# A minibinder against a bacterial bleomycin resistance protein

The surface this binder covers on the bleomycin resistance protein consists of an exposed helix, the loop leaving it, and a neighbouring stretch that runs into a strand. The 82-residue minibinder lays a β-sheet and its loops across this patch. All structures and binding outcomes here are computed, and none has been measured.

Target: MKIVPVIRCSDIDASIRFYTEILGFVSEYPETPSKAAVVDVSQGDAVLQLSVLSGDGSFGAAINVEVEEVDDLFGQFLSRGLDTSGHANSPVHLGPIDQSWGSREFYVTDPDGNTLRFRSWPAQA

Starting binder: MKYKLKLLGMRKFPTRFVKGKKREVYALTFELEGDETLEAKAFVIIDDDGNKKLIFSPRAGELEIFQAYYEEALKLVEEALQ

Backbone model:
């Protein structure tokens, strides 16, 4: 059994660009802008479904993304053009930080306010 | 100043062009050495005009400590890039 979260979008093309160009996902329609209301994007084993359909949820979802290491991933997103300037009052959007509950994590918020929480659980030192 | 700042490591990500403009990012490791030693990951973003922006990525509660050394950290990065 595998869970594929549905992420509500207002503009499917803008969302495809964000997830593919900034976050490094691959669209199921890589060659042309999608005319579909629903598009899968993937990176490694992770799959998300982008949807403009009003019945497919509300904006502002929060999704935990478990990764082996967050610092290199954040650097990759920065190198692709991730802009953190709109989140000056949210340290966890500005870069990976260690949380008191044991994760090291950073957040990315998409154009529609949906937030991916990239997390790793470092071994106890 | 309570600490001595050191740049321990620097690794470059592949150069990319974002909206036709060159963008370079390096992963950095900084150390603050004093009565205790603090270590933080960091990043520097270099835009097409050569402007540099540092992002410290430390342990919880240590961000403001490292931010106090922002200009000194930039100087160390610039020296390392020469």
């Amino acid at each position: 059994m595998k869970i594929v979260p549905v992420i509500r979008c207002s503009d499917i093309d803008a969302s495809i660009r964000f997830y593919t160009e900034i976050l490094g996902f691959v669209s199921e329609y890589p060659e042309t802008p999608s005319k579909a209301a629903v598009v899968d994007v993937s990176q490694g084993d992770a799959v998300l479904q982008l949807s403009v359909l009003s019945g497919d949820g509300s904006f502002g979802a929060a999704i935990n993304v478990e990764v082996e290491e967050v610092d290199d991933l954040f650097g990759q997103f920065l190198s692709r053009g991730l802009d953190t300037s709109g989140h000056a009052n949210s340290p966890v959007h500005l870069g990976p930080i260690d949380q008191s509950w044991g994760s090291r994590e950073f957040y990315v918020t998409d154009p529609d306010g949906n937030t991916l929480r990239f997390r790793s659980w470092p071994a106890q030192a | 100043m309570k600490y001595k700042l050191k740049l321990l490591g620097m690794r470059k990500f592949p150069t990319r062009f974002v909206k036709g403009k060159k963008r370079e990012v390096y992963a950095l490791t900084f150390e603050l050495e004093g009565d205790e030693t603090l270590e933080a990951k960091a990043f520097v973003i270099i835009d097409d005009d050569g402007n540099k922006k540092l992002i410290f990525s430390p342990r919880a509660g240590e961000l403001e400590i490292f931010q106090a050394y922002y200009e000194e950290a930039l100087k160390l990065v610039e020296e390392a890039l020469q």

On the target helix, acidic Asp71 and Asp72 precede Phe74, Gly75, Leu78 and Ser79. Pro96, Asp98 and Arg104 lie alongside. Below, residues numbered above 70 are the target's, and the others are the binder's unless stated.

Each candidate is compared with the baseline, the best design so far, and its substitutions are kept only if it comes out ahead.

## 1. R11I + V25I

Predicted binding is reduced. Binder Arg11, on the first strand, forms a salt bridge with target Asp72, whereas isoleucine finds no steady partner. Ile25 keeps valine's contacts with Leu78 and Ser79, making the lost charge pair the likelier cause.

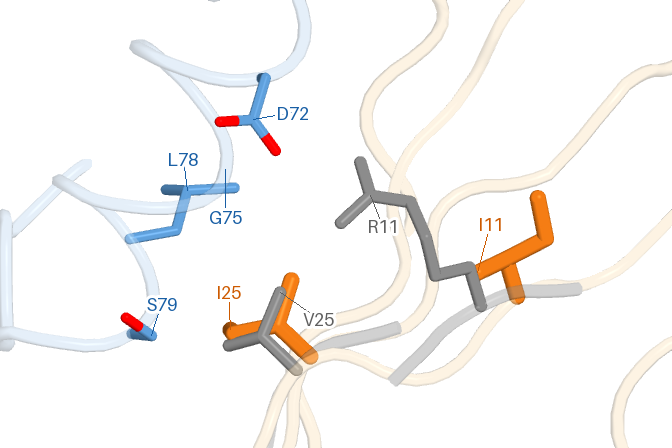
R11I and V25I near target Asp72, Leu78 and Ser79, with old side chains gray, new ones orange and target residues blue. Only one of the repeated predictions is pictured each time, with dashes for its possible hydrogen bonds; the text counts only contacts that most of the models share.

## 2. F13Y + R23E + I55E

The candidate falls far behind in the prediction and cannot be placed reliably. Originally, loop residue Phe13 lies over target Gly75, Arg23 hydrogen-bonds to the Leu78 and Leu82 backbone, and Ile55 touches Leu78. Glutamate plausibly suits neither backbone carbonyls nor a hydrocarbon neighbour.

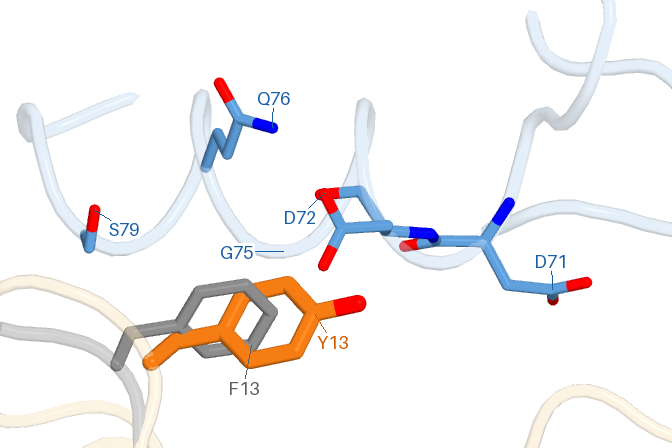
F13Y, laid onto the earlier design's pose, near target Asp72, Gly75 and Gln76.

## 3. R16H + D48E

Predicted binding is essentially unchanged. On the second strand, histidine removes a positive charge beside target Arg80 and hydrogen-bonds to the Ser79 backbone, without evident benefit. Loop position 48 makes no lasting contact in either form.

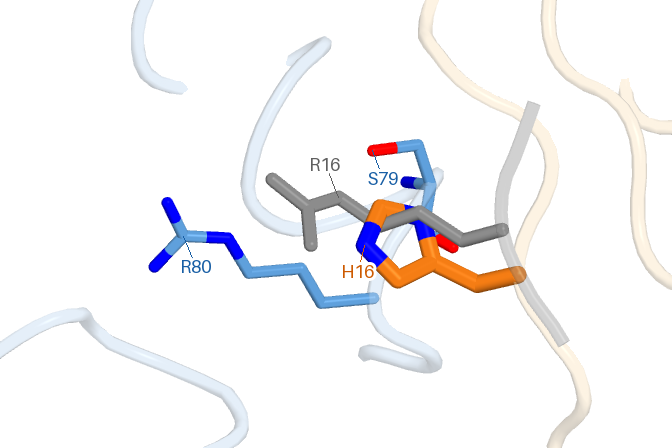
R16H beside target Ser79 and Arg80.

## 4. F13H + E31K

This pair brings a predicted gain and becomes the baseline. His13 stays against target Asp72 and Gly75 but leaves Gln76, while binder Pro58 gains contact with Ile97 and a backbone hydrogen bond with Asp98. A polar ring may suit the acidic neighbourhood. Lys31 has no steady target partner, but its contribution cannot be excluded.

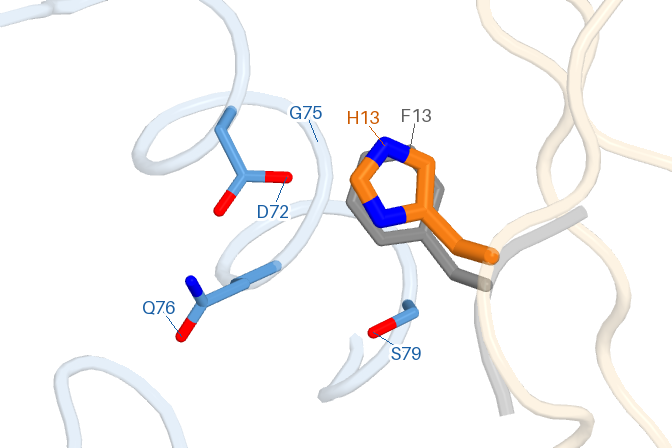
F13H near target Asp72, Gly75 and Gln76.

## 5. I55W + S57Y + A60E

A large predicted loss follows, with no dependable bound arrangement. In the baseline, Ser57 hydrogen-bonds to target Pro96 and Arg104, and the Ala60 backbone pairs with Asp98. Bulky rings at 55 and 57 may crowd the interface, and Glu60 could repel Asp98.

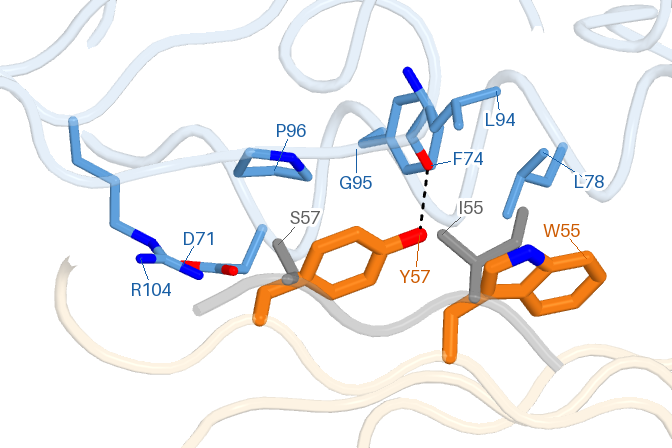
I55W and S57Y near target Leu78, Pro96 and Arg104.

## 6. H13Y + T37N

The candidate comes out behind in the prediction. Tyr13 hydrogen-bonds to target Asp72 and extends to Gln76 and Ser79, yet binder Arg16, Val18 and Ser57 lose contact with Ser79, Arg80 and Pro96, respectively. Those losses may outweigh the new bonding. Position 37 remains outside the interface.

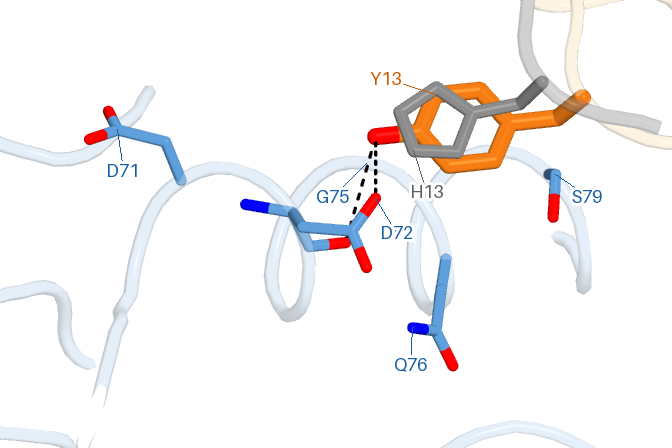
H13Y near target Asp72, Gln76 and Ser79.

## 7. R16K + K53M + I55M

This variant is predicted to bind more weakly. On the fifth strand, Met55 trades target Leu78 for Thr84 and Leu94, perhaps loosening the hydrophobic centre. Lys16 keeps Ser79 but loses Arg80, and position 53 still only grazes the target.

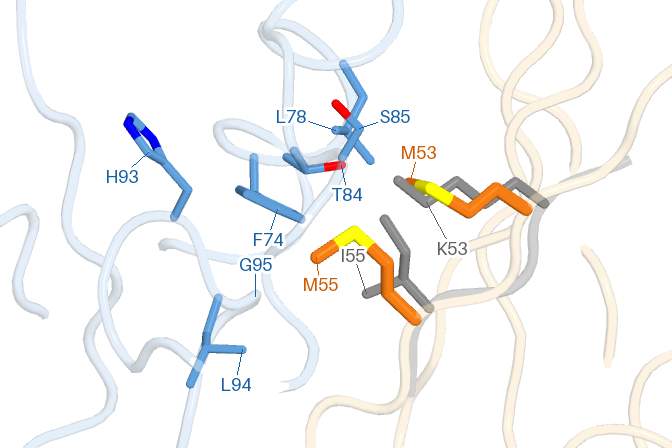
K53M and I55M near target Leu78, Thr84 and Leu94.

## 8. P14H + V25Q

Predicted binding is greatly reduced, and the binder's placement becomes uncertain. Val25, on the third strand, normally rests against target Leu78 and Ser79, where a polar amide probably fits poorly. Pro14 only brushes Ser79 but may shape its loop.

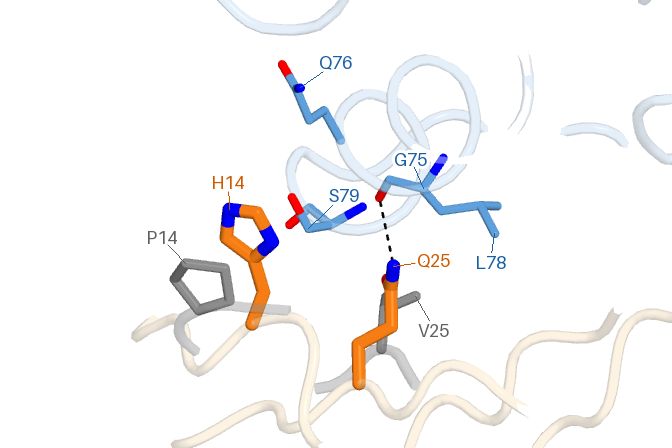
P14H and V25Q near target Leu78 and Ser79.

## 9. R16H + R23H + I55V

The result is a predicted loss. His23 stays near target Ser79 and Gly81 but lacks arginine's hydrogen bonds to the backbone at the helix end, probably for want of reach. The smaller Val55 loses Leu78. His16 bonds to Ser79, apparently without compensating.

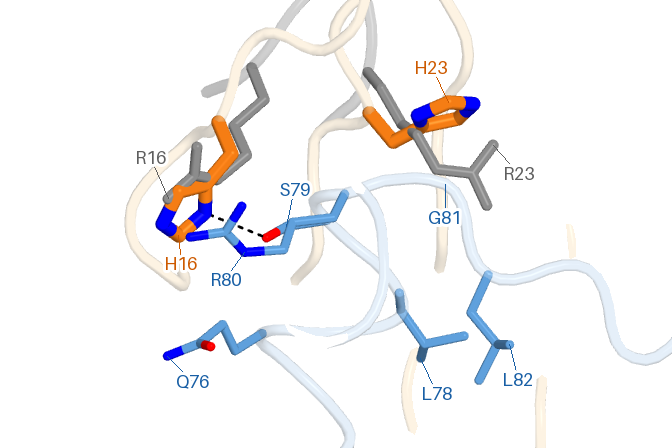
R16H and R23H near target Leu78, Ser79, Arg80 and Leu82.

## 10. V18A + R23M + L63Y

The prediction puts this candidate far behind. Methionine at 23 cannot donate arginine's hydrogen bonds to target Leu78 and Leu82, and both it and Ala18 lose Gly81. Tyr63, in the binder's helix, adds contact with Leu94, but the weakened hold on the target's helix end may matter more.

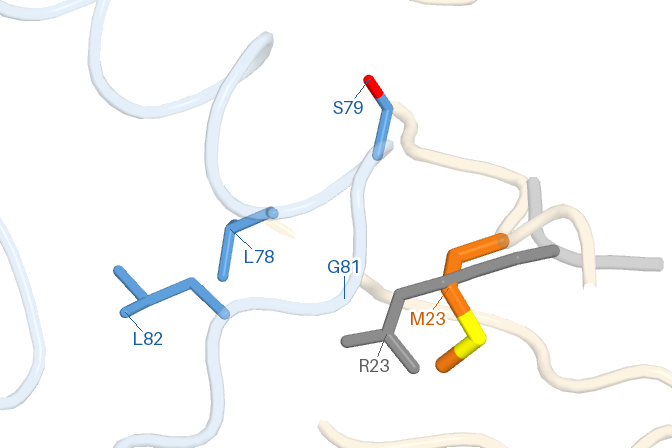
R23M near target Leu78, Gly81 and Leu82.

## 11. L8I + R16H

Predicted binding declines. His16 touches target Ser79 and Arg80 as arginine does, and first-strand position 8 has no steady contact before or after. The contacts do not explain this result.

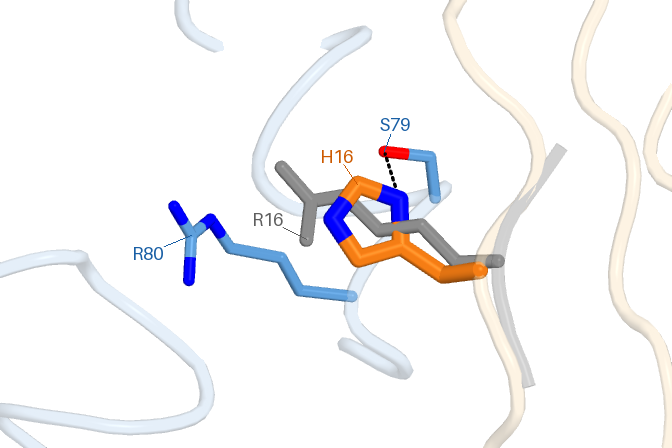
R16H next to target Ser79 and Arg80.

## 12. R16K + P58V

These substitutions give a large predicted loss. Val58 keeps the backbone bond with target Asp98 but loses Ile97, and neighbouring Ser57 loses its backbone bond to Arg104. Proline's rigidity may organize this loop, although Lys16 also retreats from Ser79 and Arg80.

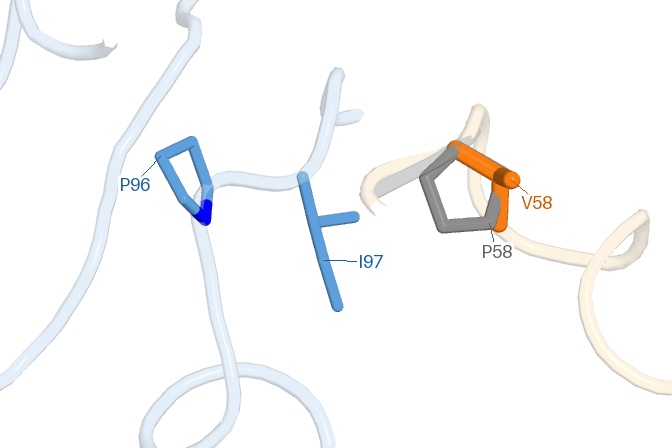
P58V beside target Pro96 and Ile97.

## 13. F43Y + K53Q + R59K

The prediction is about level with the baseline. On the fourth strand, Tyr43 preserves the ring's contacts with target Phe74, Gly75 and Leu78, adding a hydrogen bond to Asp71 but losing Pro96. Gln53 gives up only marginal contacts, and Lys59 stays against Asp98.

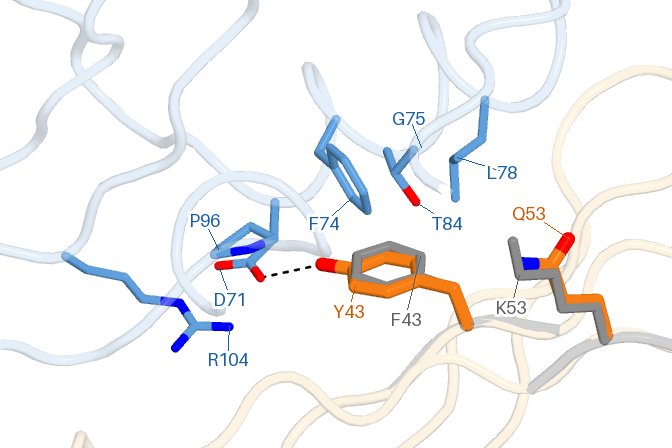
F43Y and K53Q near target Asp71, Phe74, Leu78 and Thr84.

## 14. H13Y + S57I + A60K

Predicted binding is improved, making this the new baseline. Ile57 gives up serine's side-chain hydrogen bonding but nestles against target Asp71, Gly95 and Pro96, keeping the backbone bond to Arg104. Lys60 lies against acidic Asp98, and Tyr13 bonds to Asp72. Since H13Y also appears in candidate 6, which falls behind, the gain may depend on the altered loop or the combination.

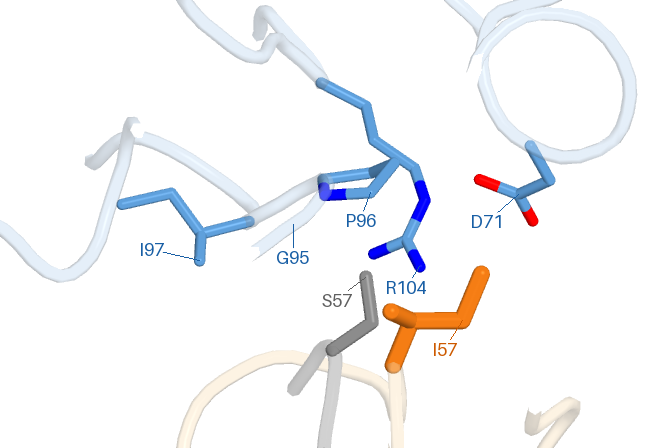
S57I near target Asp71, Gly95, Pro96 and Arg104.

## 15. V18I + I57F

The pair is predicted to bind much more weakly. Phe57 reaches target Phe74 and Leu94 but loses Asp71 and the Arg104 bond, while binder Ile55 leaves Leu78. The ring may displace the loop. Ile18 only skims the helix end, where valine touches Gly81.

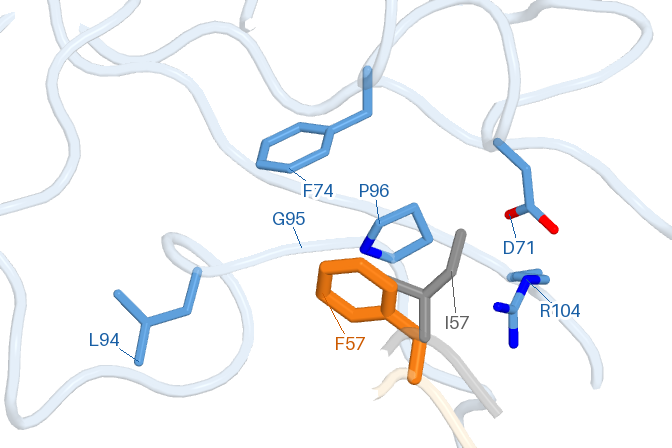
I57F near target Phe74, Leu94 and Arg104.

## 16. Y13F + R16H + I57T

Predicted binding drops sharply. Without the hydroxyl, Phe13 makes no hydrogen bond to target Asp72. Thr57 loses Asp71, and binder Lys60 loses its bond to Asp98. His16 bonds to the Ser79 backbone, but the weakening of both loops probably dominates.

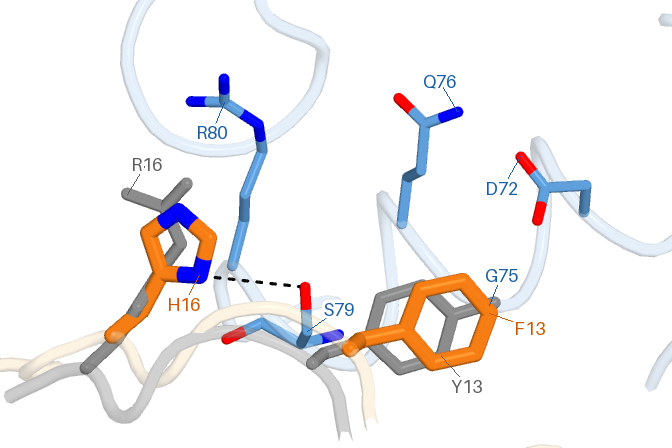
Y13F and R16H near target Asp72, Ser79 and Arg80.

## 17. R16A + F43Y + I57L

This candidate ends far behind in the prediction. Leu57 keeps target Gly95 and Pro96 but misses Asp71, suggesting that shape matters as well as hydrophobicity. Tyr43 bonds to the Asp71 backbone and Ala16 still touches Arg80, while binder Val18 and Ile55 lose Gly81 and Leu78, respectively.

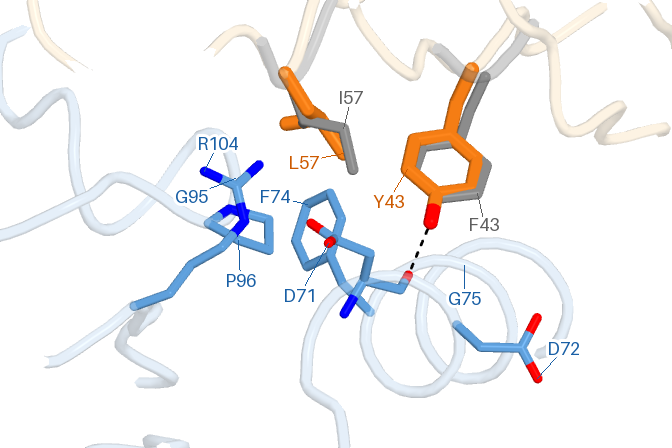
F43Y and I57L near target Asp71, Phe74 and Pro96.

## 18. Y13W + I55G

The predicted loss is large. Trp13 covers the same stretch of target helix as tyrosine, without the hydrogen bonds to Asp72. Gly55 removes the side chain that meets Leu78 and may also destabilize its strand.

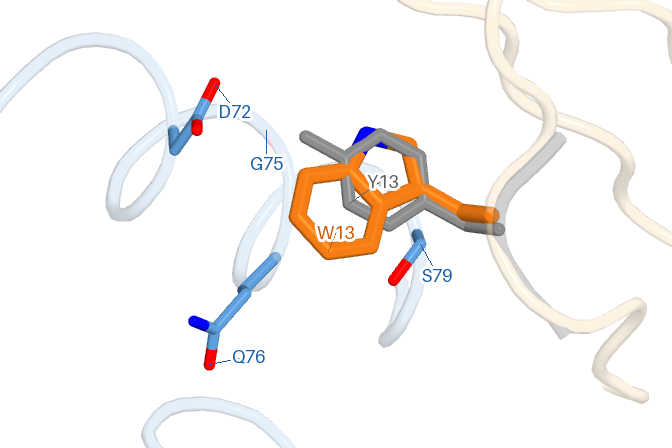
Y13W near target Asp72, Gly75, Gln76 and Ser79.

## 19. R16M + R59E

Predicted binding is reduced. Binder Arg59 forms a salt bridge with target Asp98, despite lying near Arg104, whereas glutamate hardly reaches either. Met16 adds contact with Ser79 and removes the like charge beside Arg80, so the lost bridge is the more plausible cause.

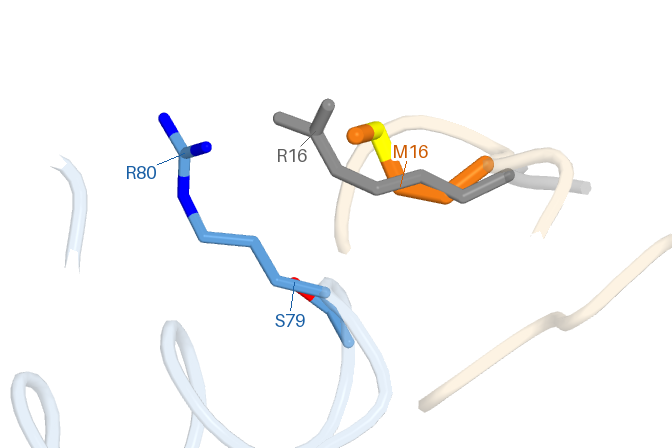
R16M beside target Ser79 and Arg80.

## What the target wants

The best design is candidate 14, which differs from the start by F13Y + E31K + S57I + A60K. Its modelled interface is confident, and it is predicted to bind much more tightly than the starting binder.

Final binder: MKYKLKLLGMRKYPTRFVKGKKREVYALTFKLEGDETLEAKAFVIIDDDGNKKLIFIPRKGELEIFQAYYEEALKLVEEALQ

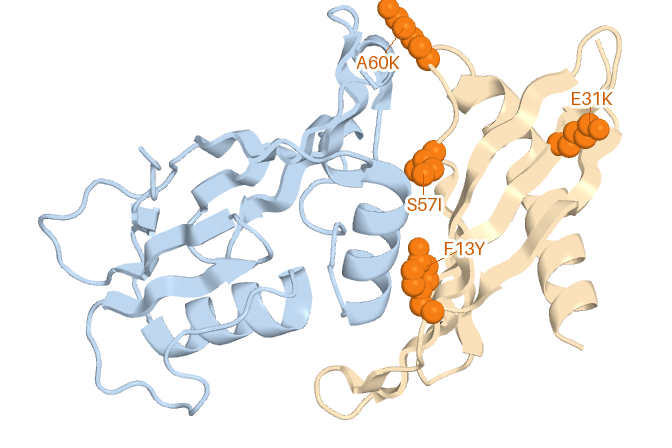
The final complex, with the target pale blue, the binder pale orange and side chains that differ from the start as orange spheres.

Because every candidate combines substitutions, preferences at single positions remain inferences. The predictions favor a hydrophobic centre around target Leu78, supplied by binder Val25, Phe43, Ile45 and Ile55, with tyrosine tolerated at 43 in one setting. Around it they favor complementary polar groups: Arg11 and Lys41 for target Asp72 and Asp71, Arg59 and Lys60 near Asp98, and the long Arg23 donating hydrogen bonds to the backbone at the helix end.

In the binder's loops, the predictions favor Ile57 against target Gly95 and Pro96, a rigid Pro58 and, in that setting, Tyr13 bonding to Asp72. They disfavor polar substitutions in the hydrophobic centre, departures from isoleucine at 55, aromatic rings at 57 and acidic residues near Asp98. Removing the like charge between binder Arg16 and target Arg80 brings no predicted gain in any combination tried.